Student: The target is an MmcQ/YjbR family DNA-binding protein from Planctomycetota, possibly one domain of it.
Target sequence: MSPSAYRKLALALPETIEHEHMGHPDFRVGGRIFATLRPDAGLGMVRLFPAQQAEFVTQAPKVFSPVPGGWGQRGATYILLKPARAASVKAALLTAWLNTAPAKLIKKFQSGQ
Starting binder: SREDLSPEQREDDEMWELFSLFMGTGNKIEKMLKDPRVSERNKRKLRKLLRELEKAHKKAMNPEQARRPFLRIYREVMKIVKEEQ

Tutor: All structures here, and every gain, loss or tie, are computed estimates rather than measurements.

Student: The starting binder is the first parent. What happens with D13Q/G26Q, two mutations on its first helix?

Tutor: Predicted binding stays about level, so the parent is unchanged. In the parent, the binder's Asp13 forms salt bridges with the target's Arg32 and Arg47. Gln13 has no charge to offer them and keeps only slight contact with Arg32 and Gly31. Gln26, where Gly26 had almost nothing, hydrogen-bonds to the target's Arg38. That new contact may offset the lost charge pairs, but the two mutations come together, so their separate effects can't be read.

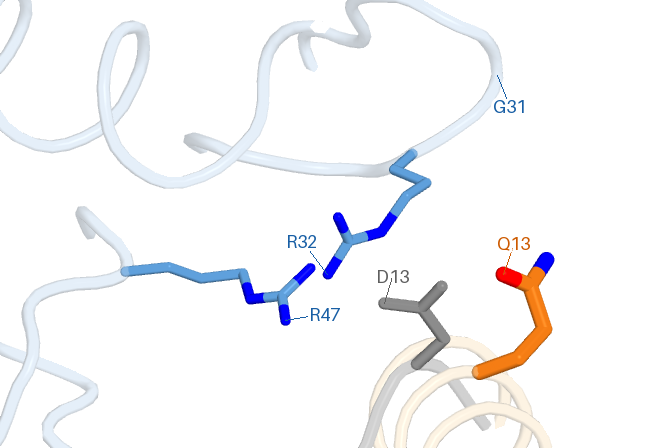
Close-up of D13Q, with the old side chain in gray, the new one in orange and the target's Gly31, Arg32 and Arg47 in blue. These views use one predicted model apiece and draw its polar contacts as dashes; the text follows the consensus of the predictions, so the two can differ.

Student: Next is E11L, near the start of the same helix. Does swapping an acid for a greasy residue matter?

Tutor: It is expected to make no real difference, and the parent stays. Glu11 of the binder forms a salt bridge with the target's Arg74, while Leu11 makes no lasting contact with the target at all. The likely reading is that this charge pair, exposed to water, contributes little by itself.

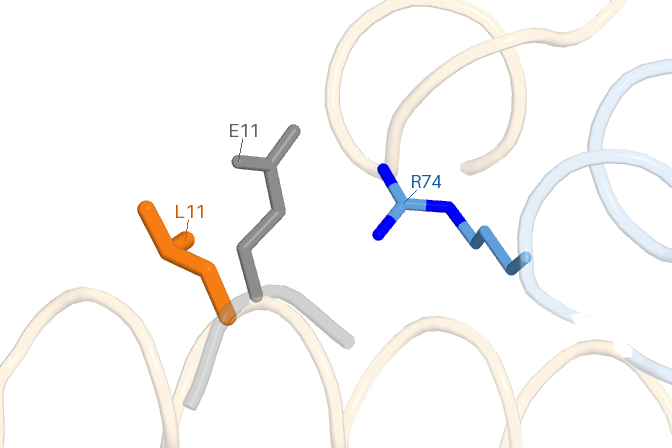
Close-up of E11L beside the target's Arg74.

Student: Then A60L, in the loop between the binder's second and third helices?

Tutor: This one is expected to hurt, and it is not kept. In the parent, the backbone of Ala60 hydrogen-bonds to the backbone of the target's Gly70, while its small side chain rests against Trp71. Leu60 still touches Trp71, but the backbone bond is gone. Glu11 also loses its salt bridge with Arg74, though E11L suggests that loss is cheap. Probably the bulkier side chain keeps the loop from sitting as close to the target.

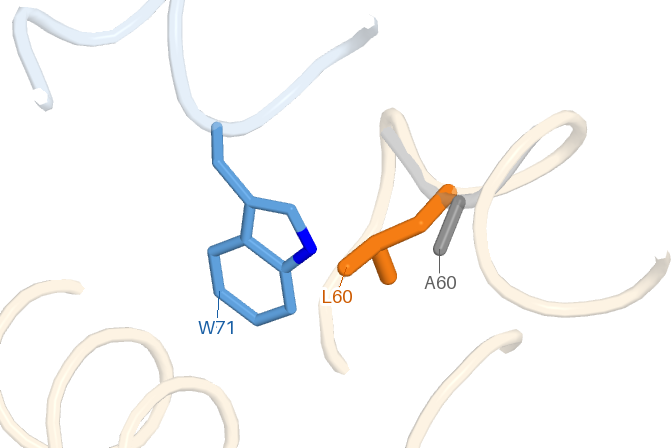
Close-up of A60L beside the target's Trp71.

Student: What about the neighbouring loop residue, with M61Q?

Tutor: Predicted binding is roughly unchanged, and the parent remains. Met61 lies against the target's Gly70 and Gln73, and its backbone hydrogen-bonds to Arg74. Gln61 gives up the side-chain contacts but keeps the backbone bond. That may be why the swap costs so little: a backbone bond doesn't directly depend on which side chain is present.

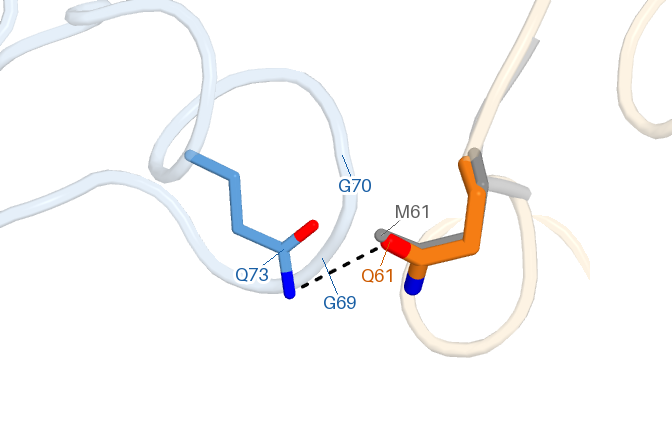
Close-up of M61Q near the target's Gly69, Gly70 and Gln73.

Student: Now S20F, in the middle of the first helix.

Tutor: Predicted binding is weaker, so Ser20 stays in the parent. Ser20 is small and polar, and it hydrogen-bonds to the target's Asp26. Phe20 leaves Asp26 and reaches Ile33, Thr36 and Met45 instead. Those are reasonable partners for an aromatic ring, yet contacts nearby suffer: Met15 loses its backbone hydrogen bond to Trp71, and Met23 no longer touches His24. A large ring is probably too big to fit here without disturbing its neighbours.

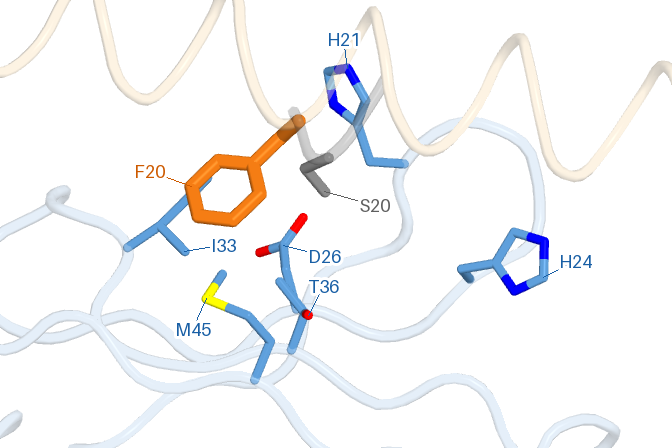
Close-up of S20F among the target's His21, His24, Asp26, Ile33, Thr36 and Met45.

Student: And S20T/H57F, which pairs a mutation at that same position with one on the second helix?

Tutor: Predicted binding is stronger, and both mutations are carried into the new parent. Thr20 still rests against the target's Asp26, though without the hydrogen bond Ser20 made. His57 touches Pro68 and Trp71; Phe57 lies against Val67 and Trp71, and its backbone hydrogen-bonds to Trp71. Phe is more hydrophobic than His, which plausibly suits these nonpolar neighbours. Still, the mutations arrive together, so neither can be given the credit.

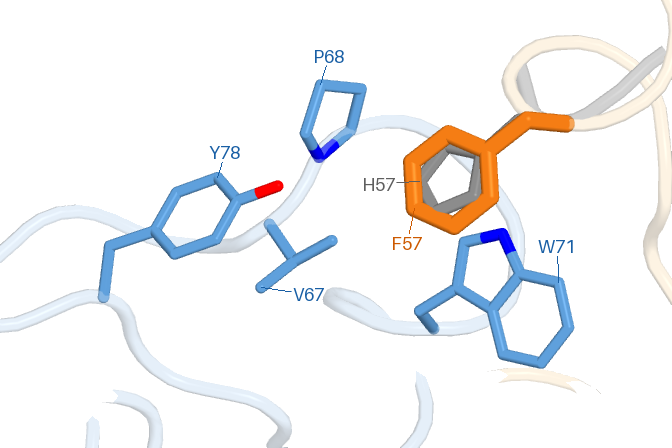
Close-up of H57F near the target's Val67, Pro68, Trp71 and Tyr78.

Student: With Thr20 and Phe57 in the parent, what does R2Q do in the loop at the start of the binder?

Tutor: It leaves predicted binding about where it was, so Arg2 stays. The side chain of Arg2 hydrogen-bonds to the backbone of the target's Gly30, and Gln2 makes no lasting contact. One polar bond at the binder's flexible end is perhaps worth little.

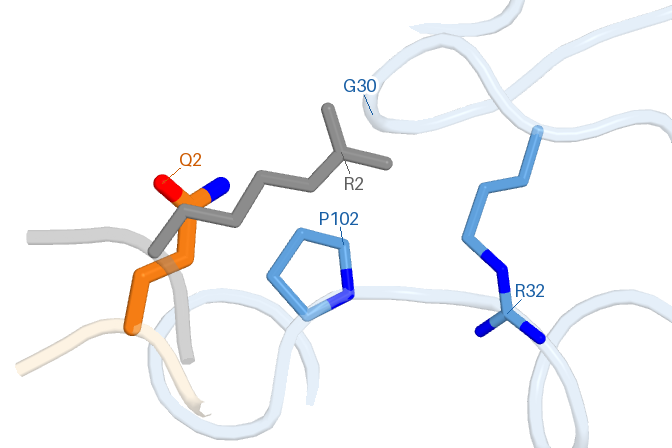
Close-up of R2Q near the target's Gly30, Arg32 and Pro102.

Student: Back to the second helix: F57Y adds only a hydroxyl group.

Tutor: Even so, it is expected to hurt, and Phe57 is retained. Tyr57 keeps everything listed for Phe57: contact with the target's Val67 and Trp71, and the backbone bond to Trp71. The changes lie elsewhere, as the binder's Phe19 loses Thr36 and Val67 and Leu18 loses Trp71. The added hydroxyl may sit poorly in a mostly nonpolar spot, but the contacts at position 57 don't show why.

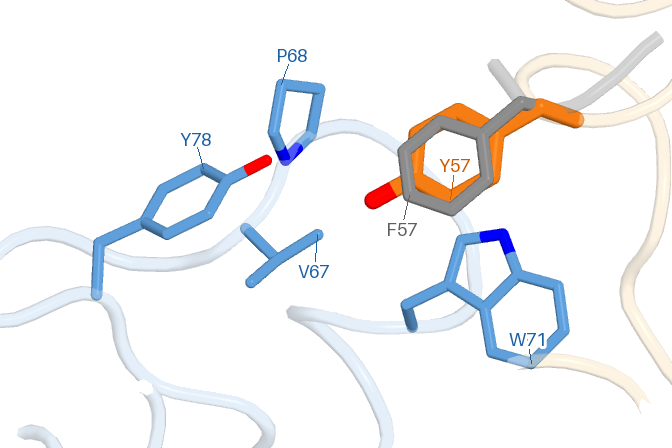
Close-up of F57Y near the target's Val67, Pro68, Trp71 and Tyr78.

Student: F57W goes for a larger aromatic instead. How does that mutant fare?

Tutor: Predicted binding is weaker than the parent's, so Phe57 stays. Trp57 still touches the target's Val67 and Trp71, but its backbone bond to Trp71 is lost. So is the backbone bond between Ala60 and the target's Gly70. The likeliest reason is size: a wider side chain may hold this part of the binder slightly off the surface.

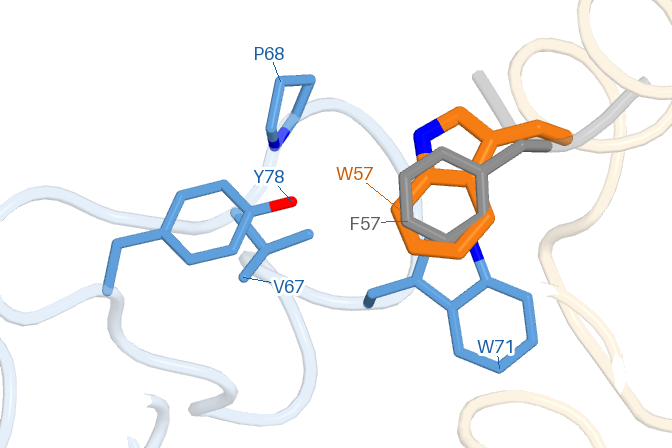
Close-up of F57W near the target's Val67, Pro68, Trp71 and Tyr78.

Student: What does R2K/G24K do, with one new lysine in the first loop and another on the first helix?

Tutor: Predicted binding is much weaker, and neither mutation is kept. Lys2 gives up the hydrogen bond to Gly30 and lies against the target's Arg32, which carries the same charge. Lys24 gains a salt bridge with the target's Asp26 and touches His21, where Gly24 made only slight contacts. Meanwhile the binder's Leu21 loses His21, and Phe22 loses Trp71. Extra positive charge facing an arginine-rich surface could contribute, but the contacts don't account for so large a drop, and the two lysines can't be told apart.

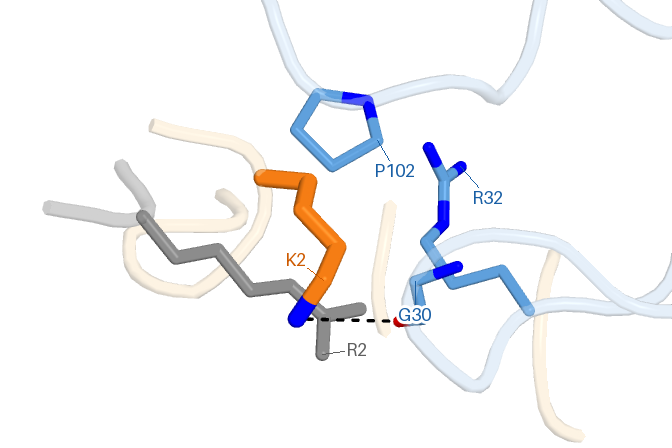
Close-up of R2K, with the old binder laid onto the new pose, near the target's Gly30, Arg32 and Pro102.

Student: E3Q removes a negative charge from that first loop. Does it matter?

Tutor: No clear change is predicted, and the parent keeps Glu3. Neither Glu3 nor Gln3 makes a lasting contact with the target, so a neutral result is what one would expect.

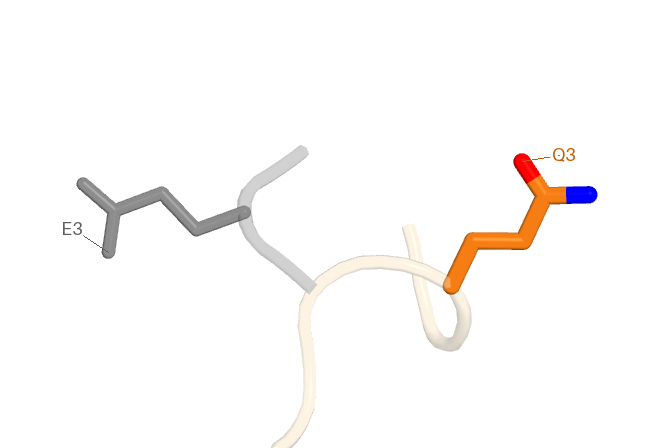
Close-up of E3Q, with the old binder laid onto the new pose and no target residue close enough to be drawn.

Student: W16M replaces the first helix's tryptophan with a methionine. What is the outcome?

Tutor: Predicted binding is stronger, and Met16 joins Thr20 and Phe57 in the new parent. Trp16 lies against the target's Met45, Arg47, Gly75 and Ala76. Met16 keeps Arg47 and turns to Ile33 and Trp71. Nearby, Met15 regains a backbone hydrogen bond to Trp71, although Asp12 loses its salt bridge with Arg47. Met is slimmer and more flexible than Trp while still hydrophobic, which may let the helix settle better against the target.

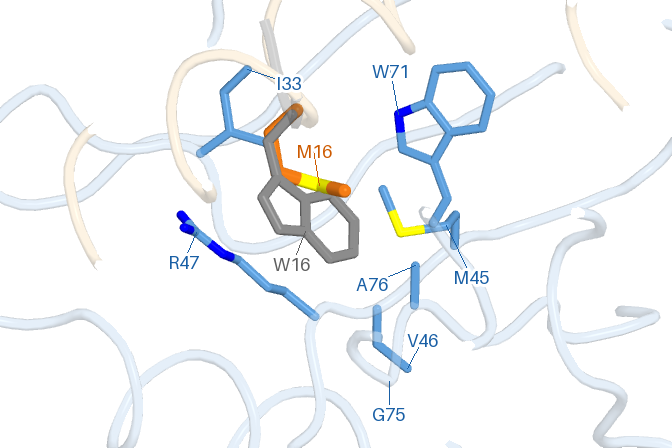
Close-up of W16M among the target's Ile33, Met45, Val46, Arg47, Trp71, Gly75 and Ala76.

Student: In this new parent, what if position 57 becomes small and polar, with F57S?

Tutor: That is expected to hurt, so Phe57 stays. In this parent Phe57 touches the target's Val67, Pro68 and Trp71, and Ser57 reaches only Trp71. The binder's Phe70 gains contact with Trp71, but evidently not enough to compensate. Ser probably offers too little nonpolar surface here.

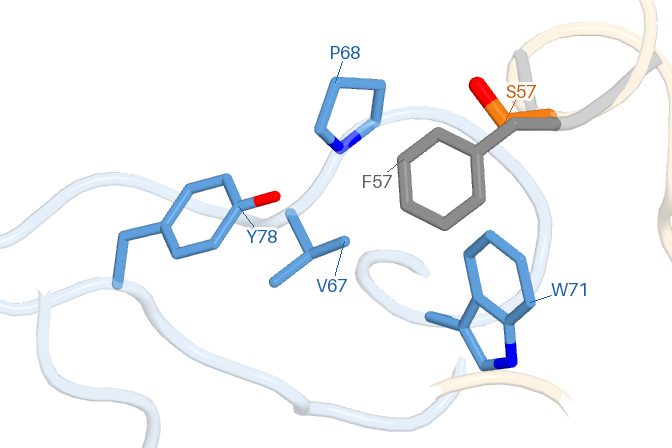
Close-up of F57S near the target's Val67, Pro68, Trp71 and Tyr78.

Student: F19H changes another phenylalanine, this time on the first helix.

Tutor: Here predicted binding barely moves, and the parent is unchanged. Phe19 touches the target's Thr36, Met45, Val67, Trp71 and Tyr78. His19 holds on to Met45 and Trp71 and hydrogen-bonds to Tyr78, but loses Thr36 and Val67. The new polar bond may roughly pay for the lost nonpolar contact.

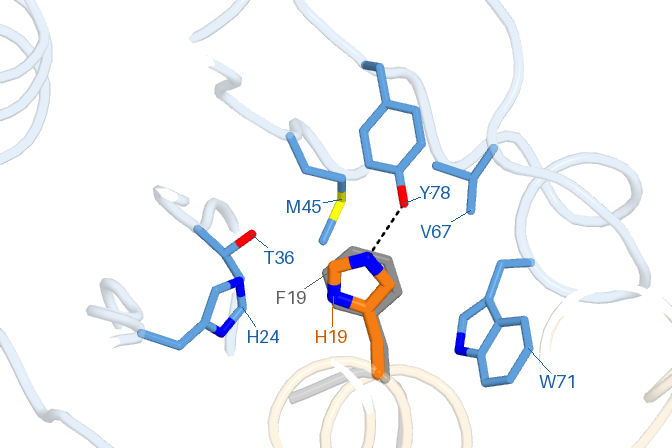
Close-up of F19H among the target's His24, Thr36, Met45, Val67, Trp71 and Tyr78.

Student: Does R2Q behave differently now that the parent has Met16?

Tutor: No, it is still expected to be neutral, and Arg2 remains. Arg2 now hydrogen-bonds through its side chain to the backbone of the target's Gly31, but it also sits near Arg28, a like charge. Gln2 makes no lasting contact. Losing a bond and an unfavourable charge together could plausibly cancel out.

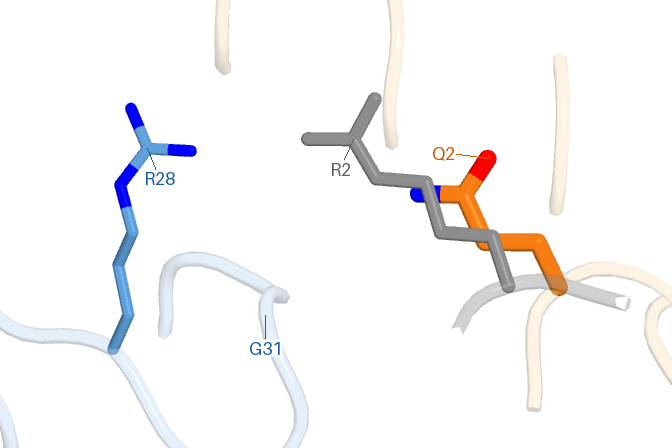
Close-up of R2Q near the target's Arg28 and Gly31.

Student: E11D shortens the acid at position 11. What then?

Tutor: Predicted binding is essentially the same, so Glu11 stays. Asp11 forms the same salt bridge with the target's Arg74 as Glu11 does. The charge is preserved, which fits the flat result, and E11L already hinted that this pair carries little weight.

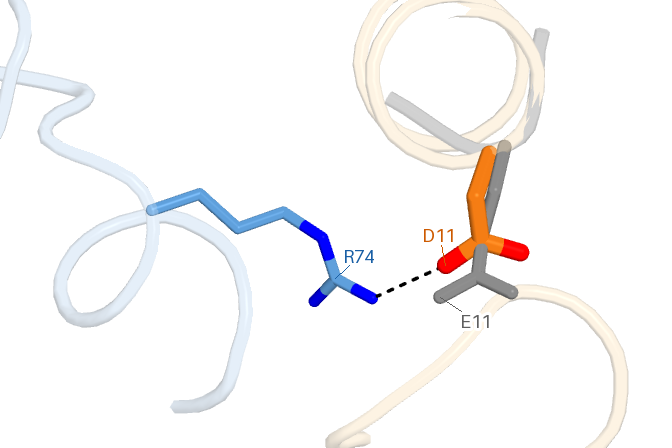
Close-up of E11D beside the target's Arg74.

Student: And F57L, which keeps position 57 hydrophobic but drops the ring?

Tutor: The mutant comes out about even with the parent, which keeps Phe57. Leu57 still touches the target's Pro68 and Trp71 and loses only Val67. This suggests that nonpolar character counts for more here than an aromatic ring.

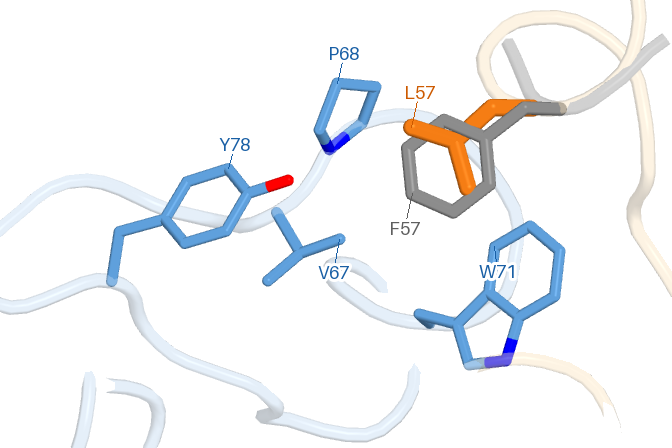
Close-up of F57L near the target's Val67, Pro68, Trp71 and Tyr78.

Student: What about N27E/E30G, which adds one acid near the end of the first helix and removes another?

Tutor: Together they are expected to be neutral, and neither is adopted. In the parent, Asn27 hydrogen-bonds through its side chain to the backbone of the target's Met22, and Glu30 forms a salt bridge with Arg38. In the mutant, Glu27 takes over the bridge to Arg38 but sits near Asp40, a like charge, and Gly30 makes no lasting contact. The acid has in effect moved along the helix, which may explain the tie, though the separate effects stay unknown.

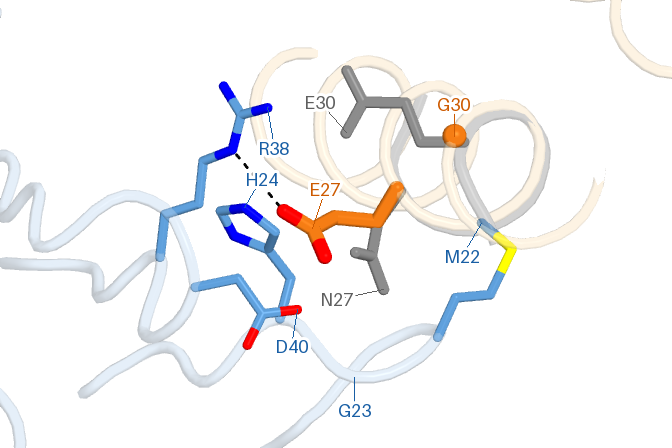
Close-up of N27E/E30G among the target's Met22, Gly23, His24, Arg38 and Asp40.

Student: Y74I, on the third helix?

Tutor: Predicted binding is about equal, and Tyr74 stays. It leans on the target's Met22, while Ile74 only grazes it. A lone contact with one residue is probably a minor contributor.

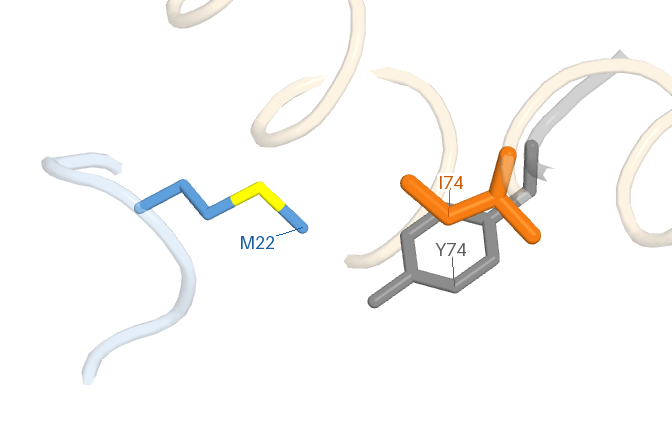
Close-up of Y74I beside the target's Met22.

Student: So which design is the best overall?

Tutor: It is the parent carrying S20T, H57F and W16M, and its predicted binding is far stronger than the starting binder's.
Best design: SREDLSPEQREDDEMMELFTLFMGTGNKIEKMLKDPRVSERNKRKLRKLLRELEKAFKKAMNPEQARRPFLRIYREVMKIVKEEQ

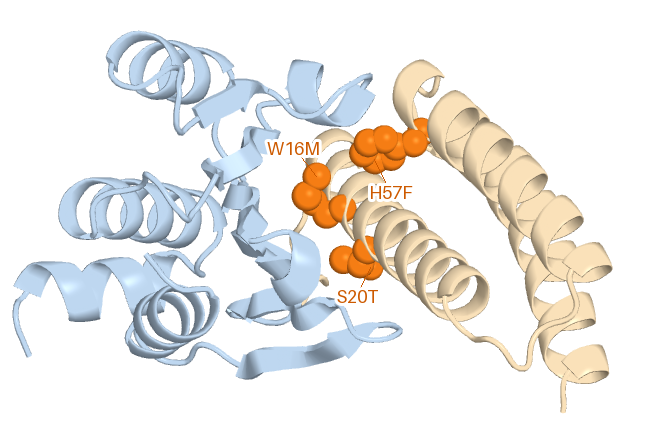
The whole final complex, with the target in pale blue, the binder in pale orange and the side chains that differ from the start as orange spheres.

Student: What does this target want from a binder?

Tutor: The predictions favor a hydrophobic core around the target's Trp71. Position 57, beside Val67, Pro68 and Trp71, wants a nonpolar side chain of middling size: Phe and Leu come out level, while Ser, Tyr and Trp are all expected to hurt. Position 16 favors flexible Met over bulky Trp. Position 19 also touches this core, yet accepts His as well as Phe.

Where the binder comes close, small residues are favored. Ala60 lets the loop bond to the backbone of Gly70, and Leu there is expected to hurt. Position 20, by Asp26, does poorly with Phe. Thr is part of the best design, but it came with H57F, so its own share is unknown.

Around the core, the binder's acids face the target's arginines: Asp12 and Glu11 pair with Arg74, Asp13 with Arg32 and Arg47, Glu17 with Arg28, and Glu30 with Arg38. That match makes sense, but single pairs look expendable. Losing Glu11's costs nothing noticeable, and the changes at 13 and 30 were neutral alongside other mutations. Asp12 and Glu17 were never changed, so their worth is untested.

Positions 2, 3, 61 and 74 tolerate the single swaps tried, so they offer little to gain from similar changes. The clearest thing to avoid is lysine at 2 and 24 together, though which one does the harm remains open.